# Antibody variants against a carrier domain-containing protein

The target was a carrier domain-containing protein, possibly just one domain of it. Its binding site combined a largely hydrophobic helical surface with loops bearing polar and charged side chains.

Target sequence: MSTQTVTDTEAEVIAWLKENRDAQVEGIKEKNLIEERILDSMQFLDFIMFLGELVGRDVSTAITVDDLRTVDAIVNFVQVQR

Starting antibody Fv: VH: QVQLQESGPGLVKPSETLSLTCTVSGFKSFFNFWHWVRQAPGKGLEWLGVILFFEDTYYNTPFTSRLTISVDTSKNQFSLKLSSVTAADTAVYYCARQIALGLLHWGQGTLVTVSS VL: EIVLTQSPDFQSVTPKEKVTITCRASQSVSSYLHWYQQKPDQSPKLLIKHASTLESGIPSRFSGSGSGTDFTLTINSLEAEDAATYYCQQRTSFPLTFGQGTKLEIK

All structures and binding effects here were computed and would need confirming by experiment. Antibody residues carry H: or L: for the heavy or light chain, target residues have no prefix, and numbering is sequential along each chain.

In the starting model, the heavy-chain loops covered L45, I48, M49, V65 and L68. The light chain added contacts with M42 and M49, plus salt bridges from L:K49 to D58 and from L:R91 to D46.

## H:F54M

Computed binding for H:F54M was about the same as for the start. In CDR-H2, phenylalanine had only grazed I34, whereas methionine settled against I34, R37 and F44. The added contacts brought no evident benefit, and the start remained the running best.

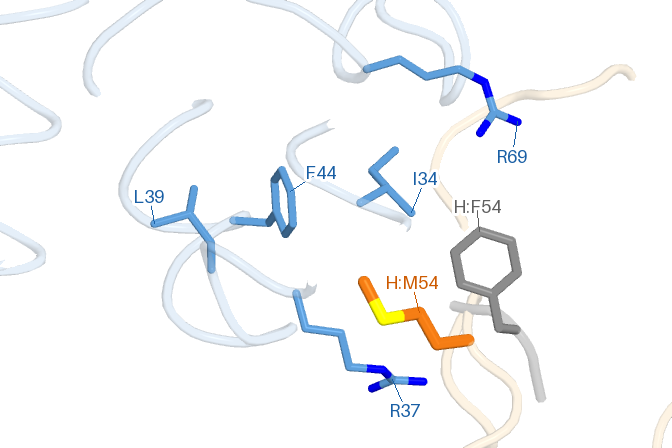
H:F54M, with the old side chain gray, the new one orange, and target residues I34, R37, L39, F44 and R69 blue. Each close-up shows one of several predicted models, with close polar atoms joined by dashes; the text counts only contacts that most of the models share.

## H:L101Y

H:L101Y was predicted to make the antibody bind better. Leucine at this CDR-H3 position had rested on M49; tyrosine kept that contact and reached D58, while L:Y32 also closed onto M49. The larger ring probably covered this surface more fully. The mutation was carried forward.

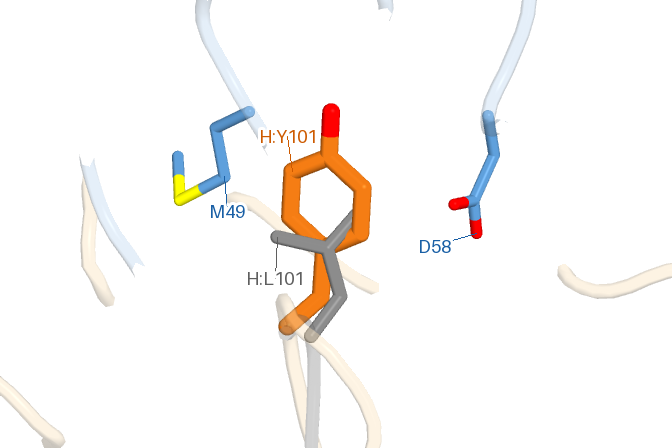
H:L101Y beside target residues M49 and D58.

## L:L96F

The modelled affinity of L:L96F came out ahead of the running best. Leucine in CDR-L3 had made no lasting target contact, but phenylalanine reached M42, plausibly because an aromatic face pairs well with methionine. This mutation was also kept.

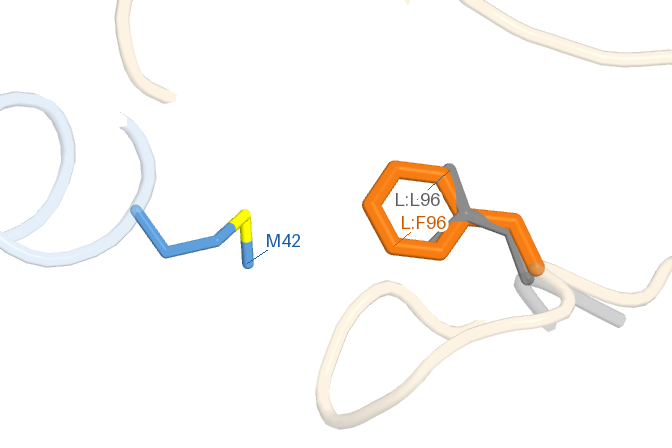
L:L96F beside target residue M42.

## H:D56S

The design carrying H:D56S underperformed the running best in predicted binding and was dropped. The CDR-H2 aspartate had only brushed S41, and serine held no contact. Elsewhere, H:F53 gained packing against F44 and L:Y32 against D46, so the contacts did not explain the loss.

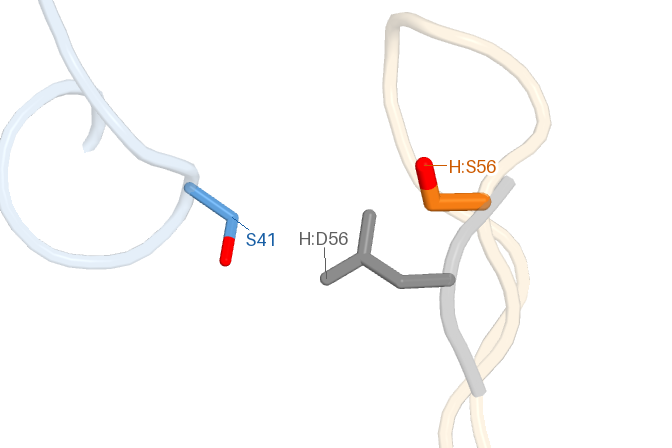
H:D56S near target residue S41.

## H:Y101E

Variant H:Y101E was predicted to lower affinity. Glutamate still touched M49 but gave up the tyrosine's contact with D58, and I34 exchanged H:F53 for H:F31 as a partner. Replacing a ring with a negative charge near an aspartate was the likely cost. Tyrosine stayed.

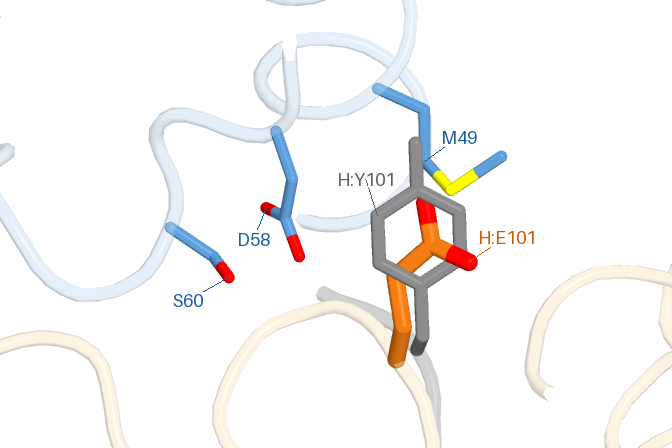
H:Y101E with target residues M49, D58 and S60.

## H:F30L

The binder with H:F30L roughly matched the running best in computed affinity. Both side chains at this CDR-H1 position only skimmed T61, I63 and V65, so there was apparently little packing to lose. The mutation was not kept.

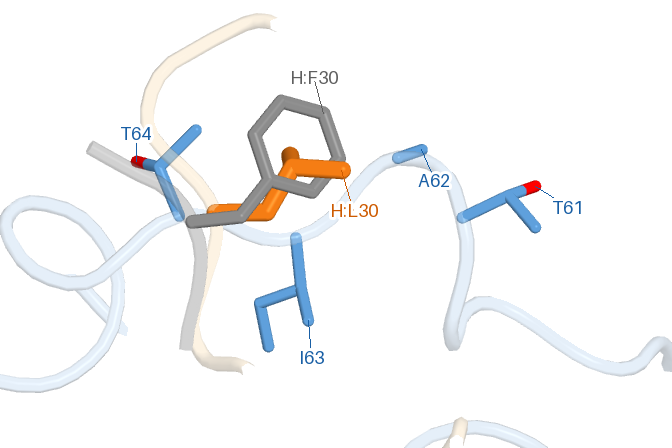
H:F30L alongside target residues T61 to T64.

## L:K49R

Weaker binding was computed for L:K49R. The framework lysine had formed a salt bridge with D58, whereas arginine, despite its equal charge, found no stable partner. An unfavorable approach of L:E55 to D58 also disappeared, evidently without compensating. Lysine was retained.

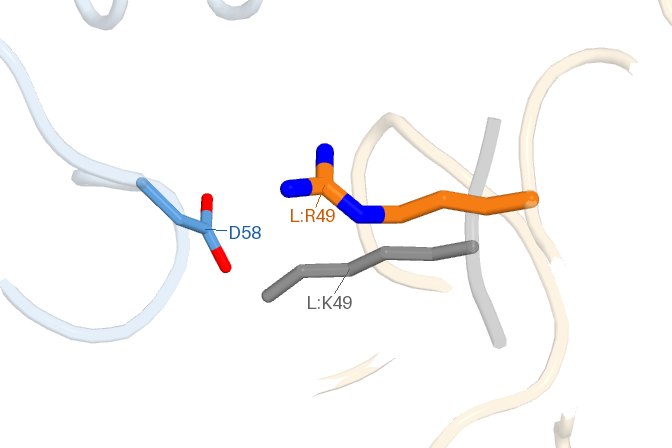
L:K49R near target residue D58.

## L:Y32V

L:Y32V made the antibody bind worse in the prediction and was set aside. The CDR-L1 tyrosine had hydrogen-bonded to D46 and lain against M49; valine, presumably too short, did neither. The L:R91 salt bridge to D46 and the L:F96 contact with M42 went too, suggesting that the ring supported its neighbors.

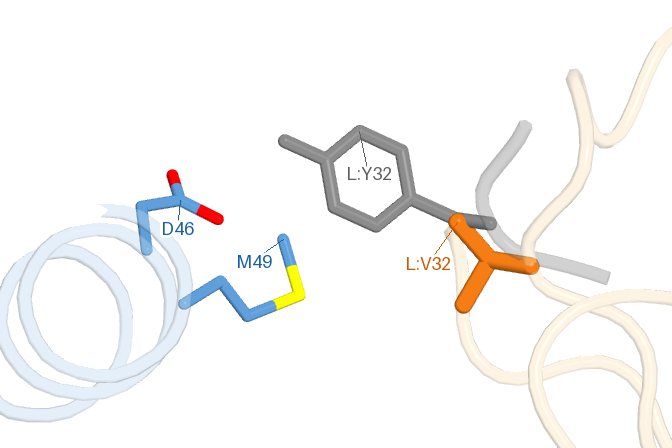
L:Y32V with target residues D46 and M49.

## H:F31L

Set against the running best, the predicted affinity of H:F31L came out about even. Phenylalanine in CDR-H1 had nestled among F44, I48 and L68. Leucine kept the latter two and traded F44 for V65, so an aliphatic side chain seemed adequate for this hydrophobic patch. The running best was unchanged.

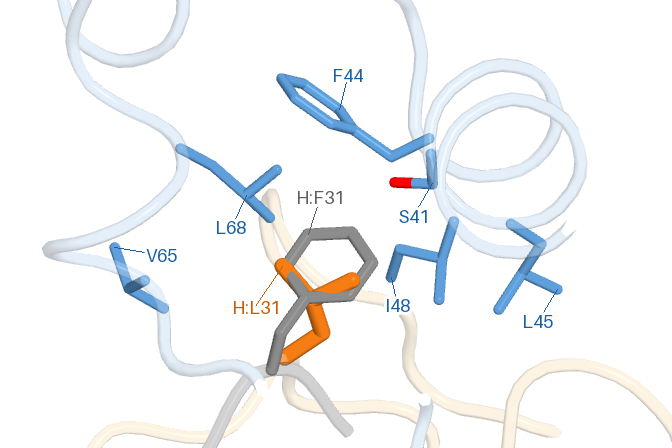
H:F31L among target residues including F44, I48, V65 and L68.

## H:F31Y

The design carrying H:F31Y fell short of the running best in modelled binding. Tyrosine left F44, I48 and L68 and lay against V65 alone, while H:F53 moved from I34 to F44. A patch that accepted phenylalanine or leucine probably resisted burying a hydroxyl. Phenylalanine stayed.

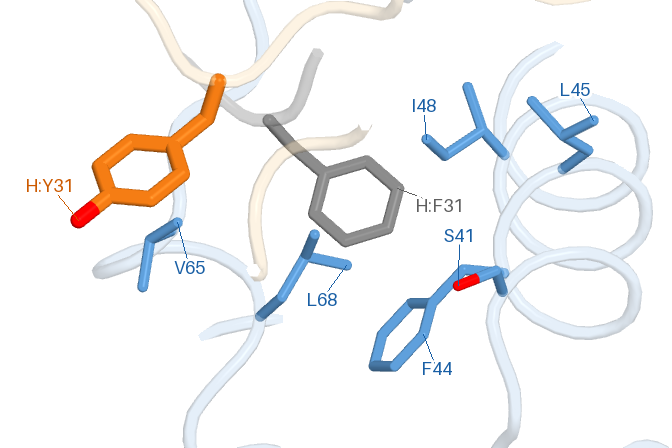
H:F31Y among target residues including F44, I48, V65 and L68.

## H:Y101F + L:R91S

Variant H:Y101F + L:R91S was predicted to enhance affinity and became the running best. Phenylalanine preserved the contacts with M49 and D58, so these did not require the hydroxyl. In CDR-L3, serine surrendered the arginine's packing against L45 and its salt bridge to D46.

Elsewhere, H:S29 gained a backbone-to-backbone hydrogen bond with V65, H:F30 met T64 and H:L52 met M42, while heavy-chain contacts with I34, S60 and I48 were lost. This rearrangement may have outweighed the salt bridge, but neither mutation could be credited separately.

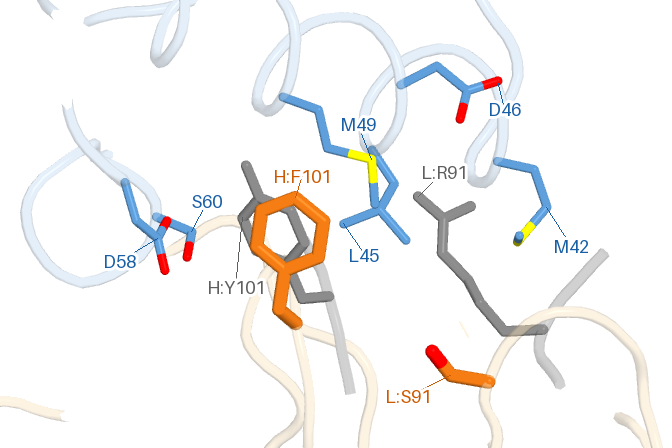
H:Y101F + L:R91S with target residues including L45, D46, M49 and D58.

## H:A100P

The binder with H:A100P was computed to underperform the running best and was discarded. Alanine in CDR-H3 had touched M49 and made a backbone hydrogen bond to S60. Proline, which lacks an amide hydrogen, contacted L45, M49 and S60 but lost that bond. This likely mattered, as may the lost packing of H:I99 against T61 and L:K49 against D58.

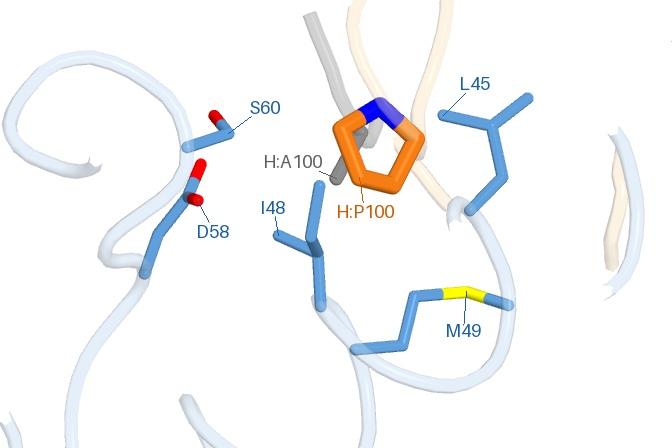
H:A100P with target residues including L45, M49 and S60.

## H:L52D

Essentially unaltered binding was computed for H:L52D. Leucine in CDR-H2 had covered S41 and M42; aspartate let go of M42 and added a hydrogen bond to S41. The pose shifted, breaking the H:S29 bond to V65 while H:F30 and H:F31 found new contacts along I63 to V65. Gains and losses perhaps cancelled, and leucine stayed.

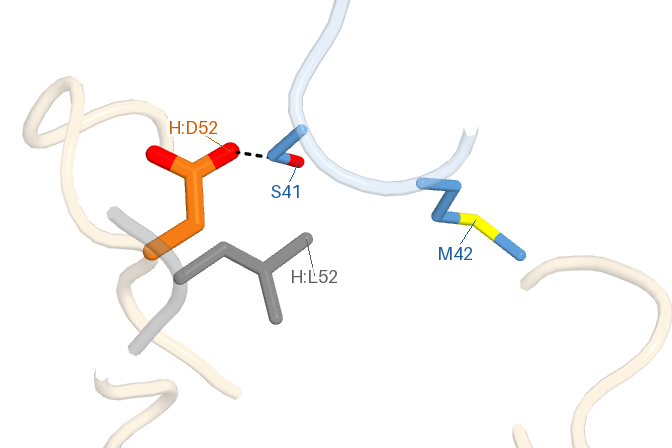
H:L52D beside target residues S41 and M42.

## H:I99S

H:I99S was predicted to make the antibody bind far worse and was rejected. Isoleucine in CDR-H3 had leaned on T61, whereas serine scarcely reached S60, and L:K49 lost its packing against D58. These changes seemed modest for so large a drop; the branched side chain may also have braced the loop.

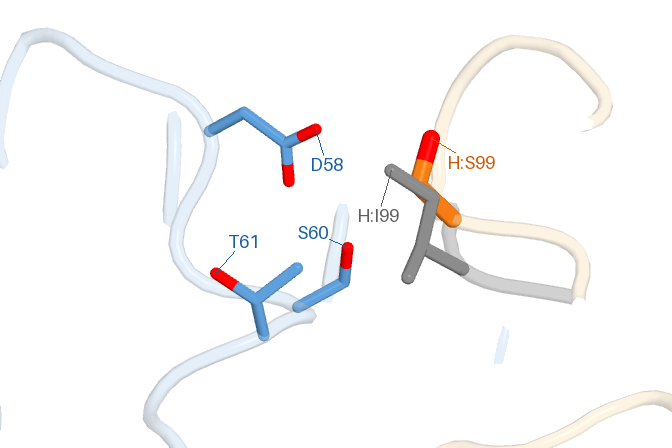
H:I99S with target residues D58, S60 and T61.

## H:F53Y

The expected affinity of H:F53Y came out behind the running best. Both rings at this CDR-H2 position rested on V65, so the contacts offered no explanation, although a hydroxyl can be costly in nonpolar surroundings. Phenylalanine was retained.

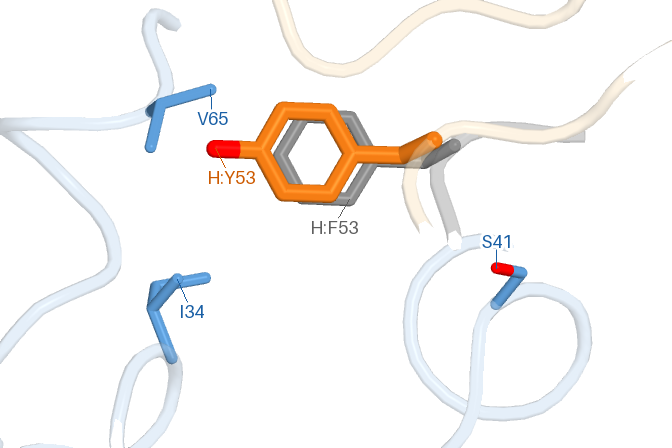
H:F53Y with target residues I34, S41 and V65.

## H:F30Y

The design carrying H:F30Y outperformed the running best in predicted binding and replaced it. Tyrosine lay against T64 just as phenylalanine had, leaving the gain unexplained by contacts. Since leucine had earlier made little difference, the hydroxyl may simply have suited this polar edge of the site.

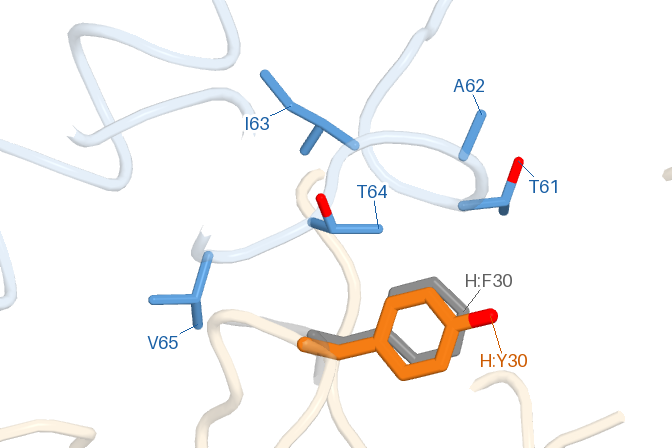
H:F30Y alongside target residues T61 to V65.

## H:L52D in the H:Y30 background

With H:Y30 present, H:L52D was predicted to lower affinity and was not kept. Aspartate again exchanged M42 packing for a hydrogen bond to S41, and the H:S29 bond to V65 again broke. This time H:F53 also left V65 for S41 and F44, and H:F31 lost S41. A new salt bridge from H:D56 to R37 apparently could not make up the difference.

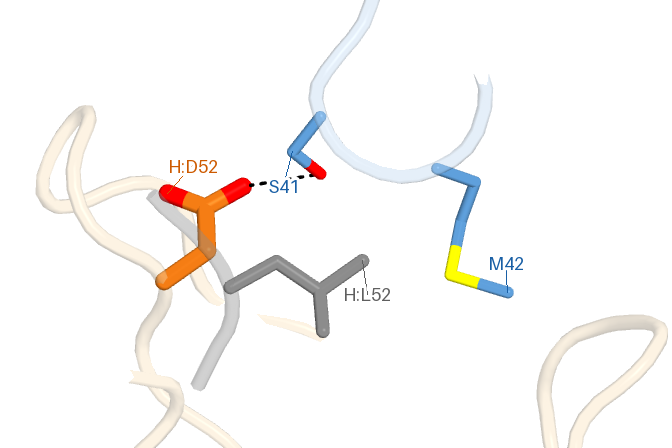
H:L52D with target residues S41 and M42.

## L:K49R in the H:Y30, H:F101 and L:S91 background

The binder with L:K49R again trailed the running best in computed affinity, so lysine stayed. Arginine now kept the salt bridge to D58 but did not pack against it. H:F101 also lost D58, and H:A100 lost both M49 and its bond to S60. Together, the two arginine designs suggested that shape mattered here as well as charge.

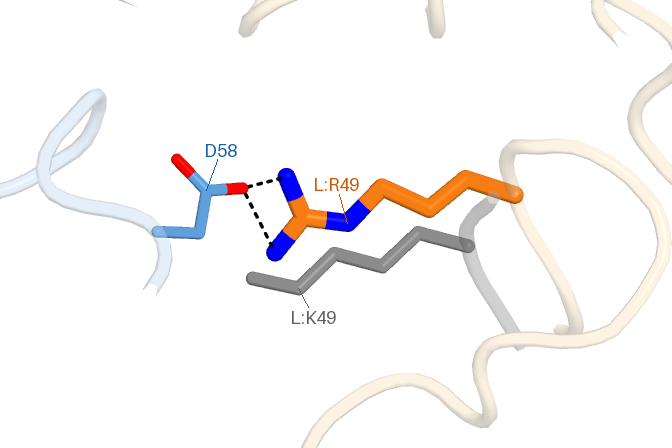
L:K49R beside target residue D58.

## H:F30Y + H:L101F + L:R91S + L:L96F

The best design overall carried these four mutations and was predicted to bind far better than the start, with a confidently modelled interface.

Final sequence: VH: QVQLQESGPGLVKPSETLSLTCTVSGFKSYFNFWHWVRQAPGKGLEWLGVILFFEDTYYNTPFTSRLTISVDTSKNQFSLKLSSVTAADTAVYYCARQIAFGLLHWGQGTLVTVSS VL: EIVLTQSPDFQSVTPKEKVTITCRASQSVSSYLHWYQQKPDQSPKLLIKHASTLESGIPSRFSGSGSGTDFTLTINSLEAEDAATYYCQQSTSFPFTFGQGTKLEIK

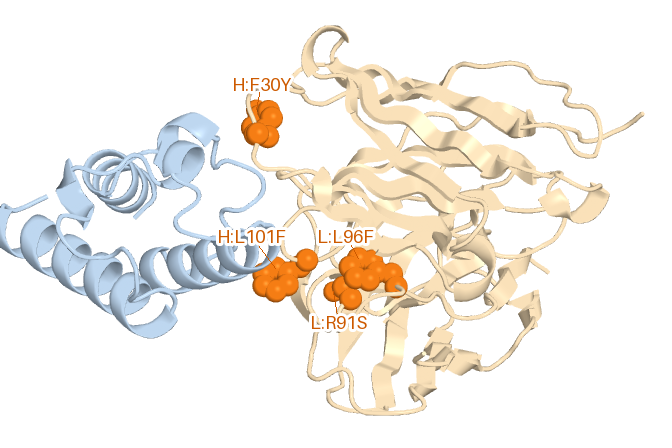
The final complex, with the target pale blue, the binder pale orange and the side chains that differ from the start as orange spheres.

## What the predictions favored

The predictions favored nonpolar cover for the target's helices. That meant phenylalanine or leucine at H:31 against I48 and L68, phenylalanine at H:53 against V65, and leucine at H:52 over S41 and M42, with H:F33, H:F54 and L:F94 completing the surface. At the edge, tyrosine was preferred at H:30 beside T64.

Around M49 and the D58 to T61 loop, they favored isoleucine at H:99, a backbone free to hydrogen-bond at H:100, aromatic rings at H:101 and L:32, and lysine at L:49. Phenylalanine at L:96 helped when introduced, although its M42 contact did not persist in the final model. The salt bridge to D46 was dispensable, at least alongside H:Y101F.

The changes to avoid for predicted affinity were hydroxyls on the rings at H:31 and H:53, acidic side chains at H:101 and, depending on background, H:52, proline at H:100, arginine at L:49, serine at H:56, valine at L:32 and, above all, serine in place of H:I99.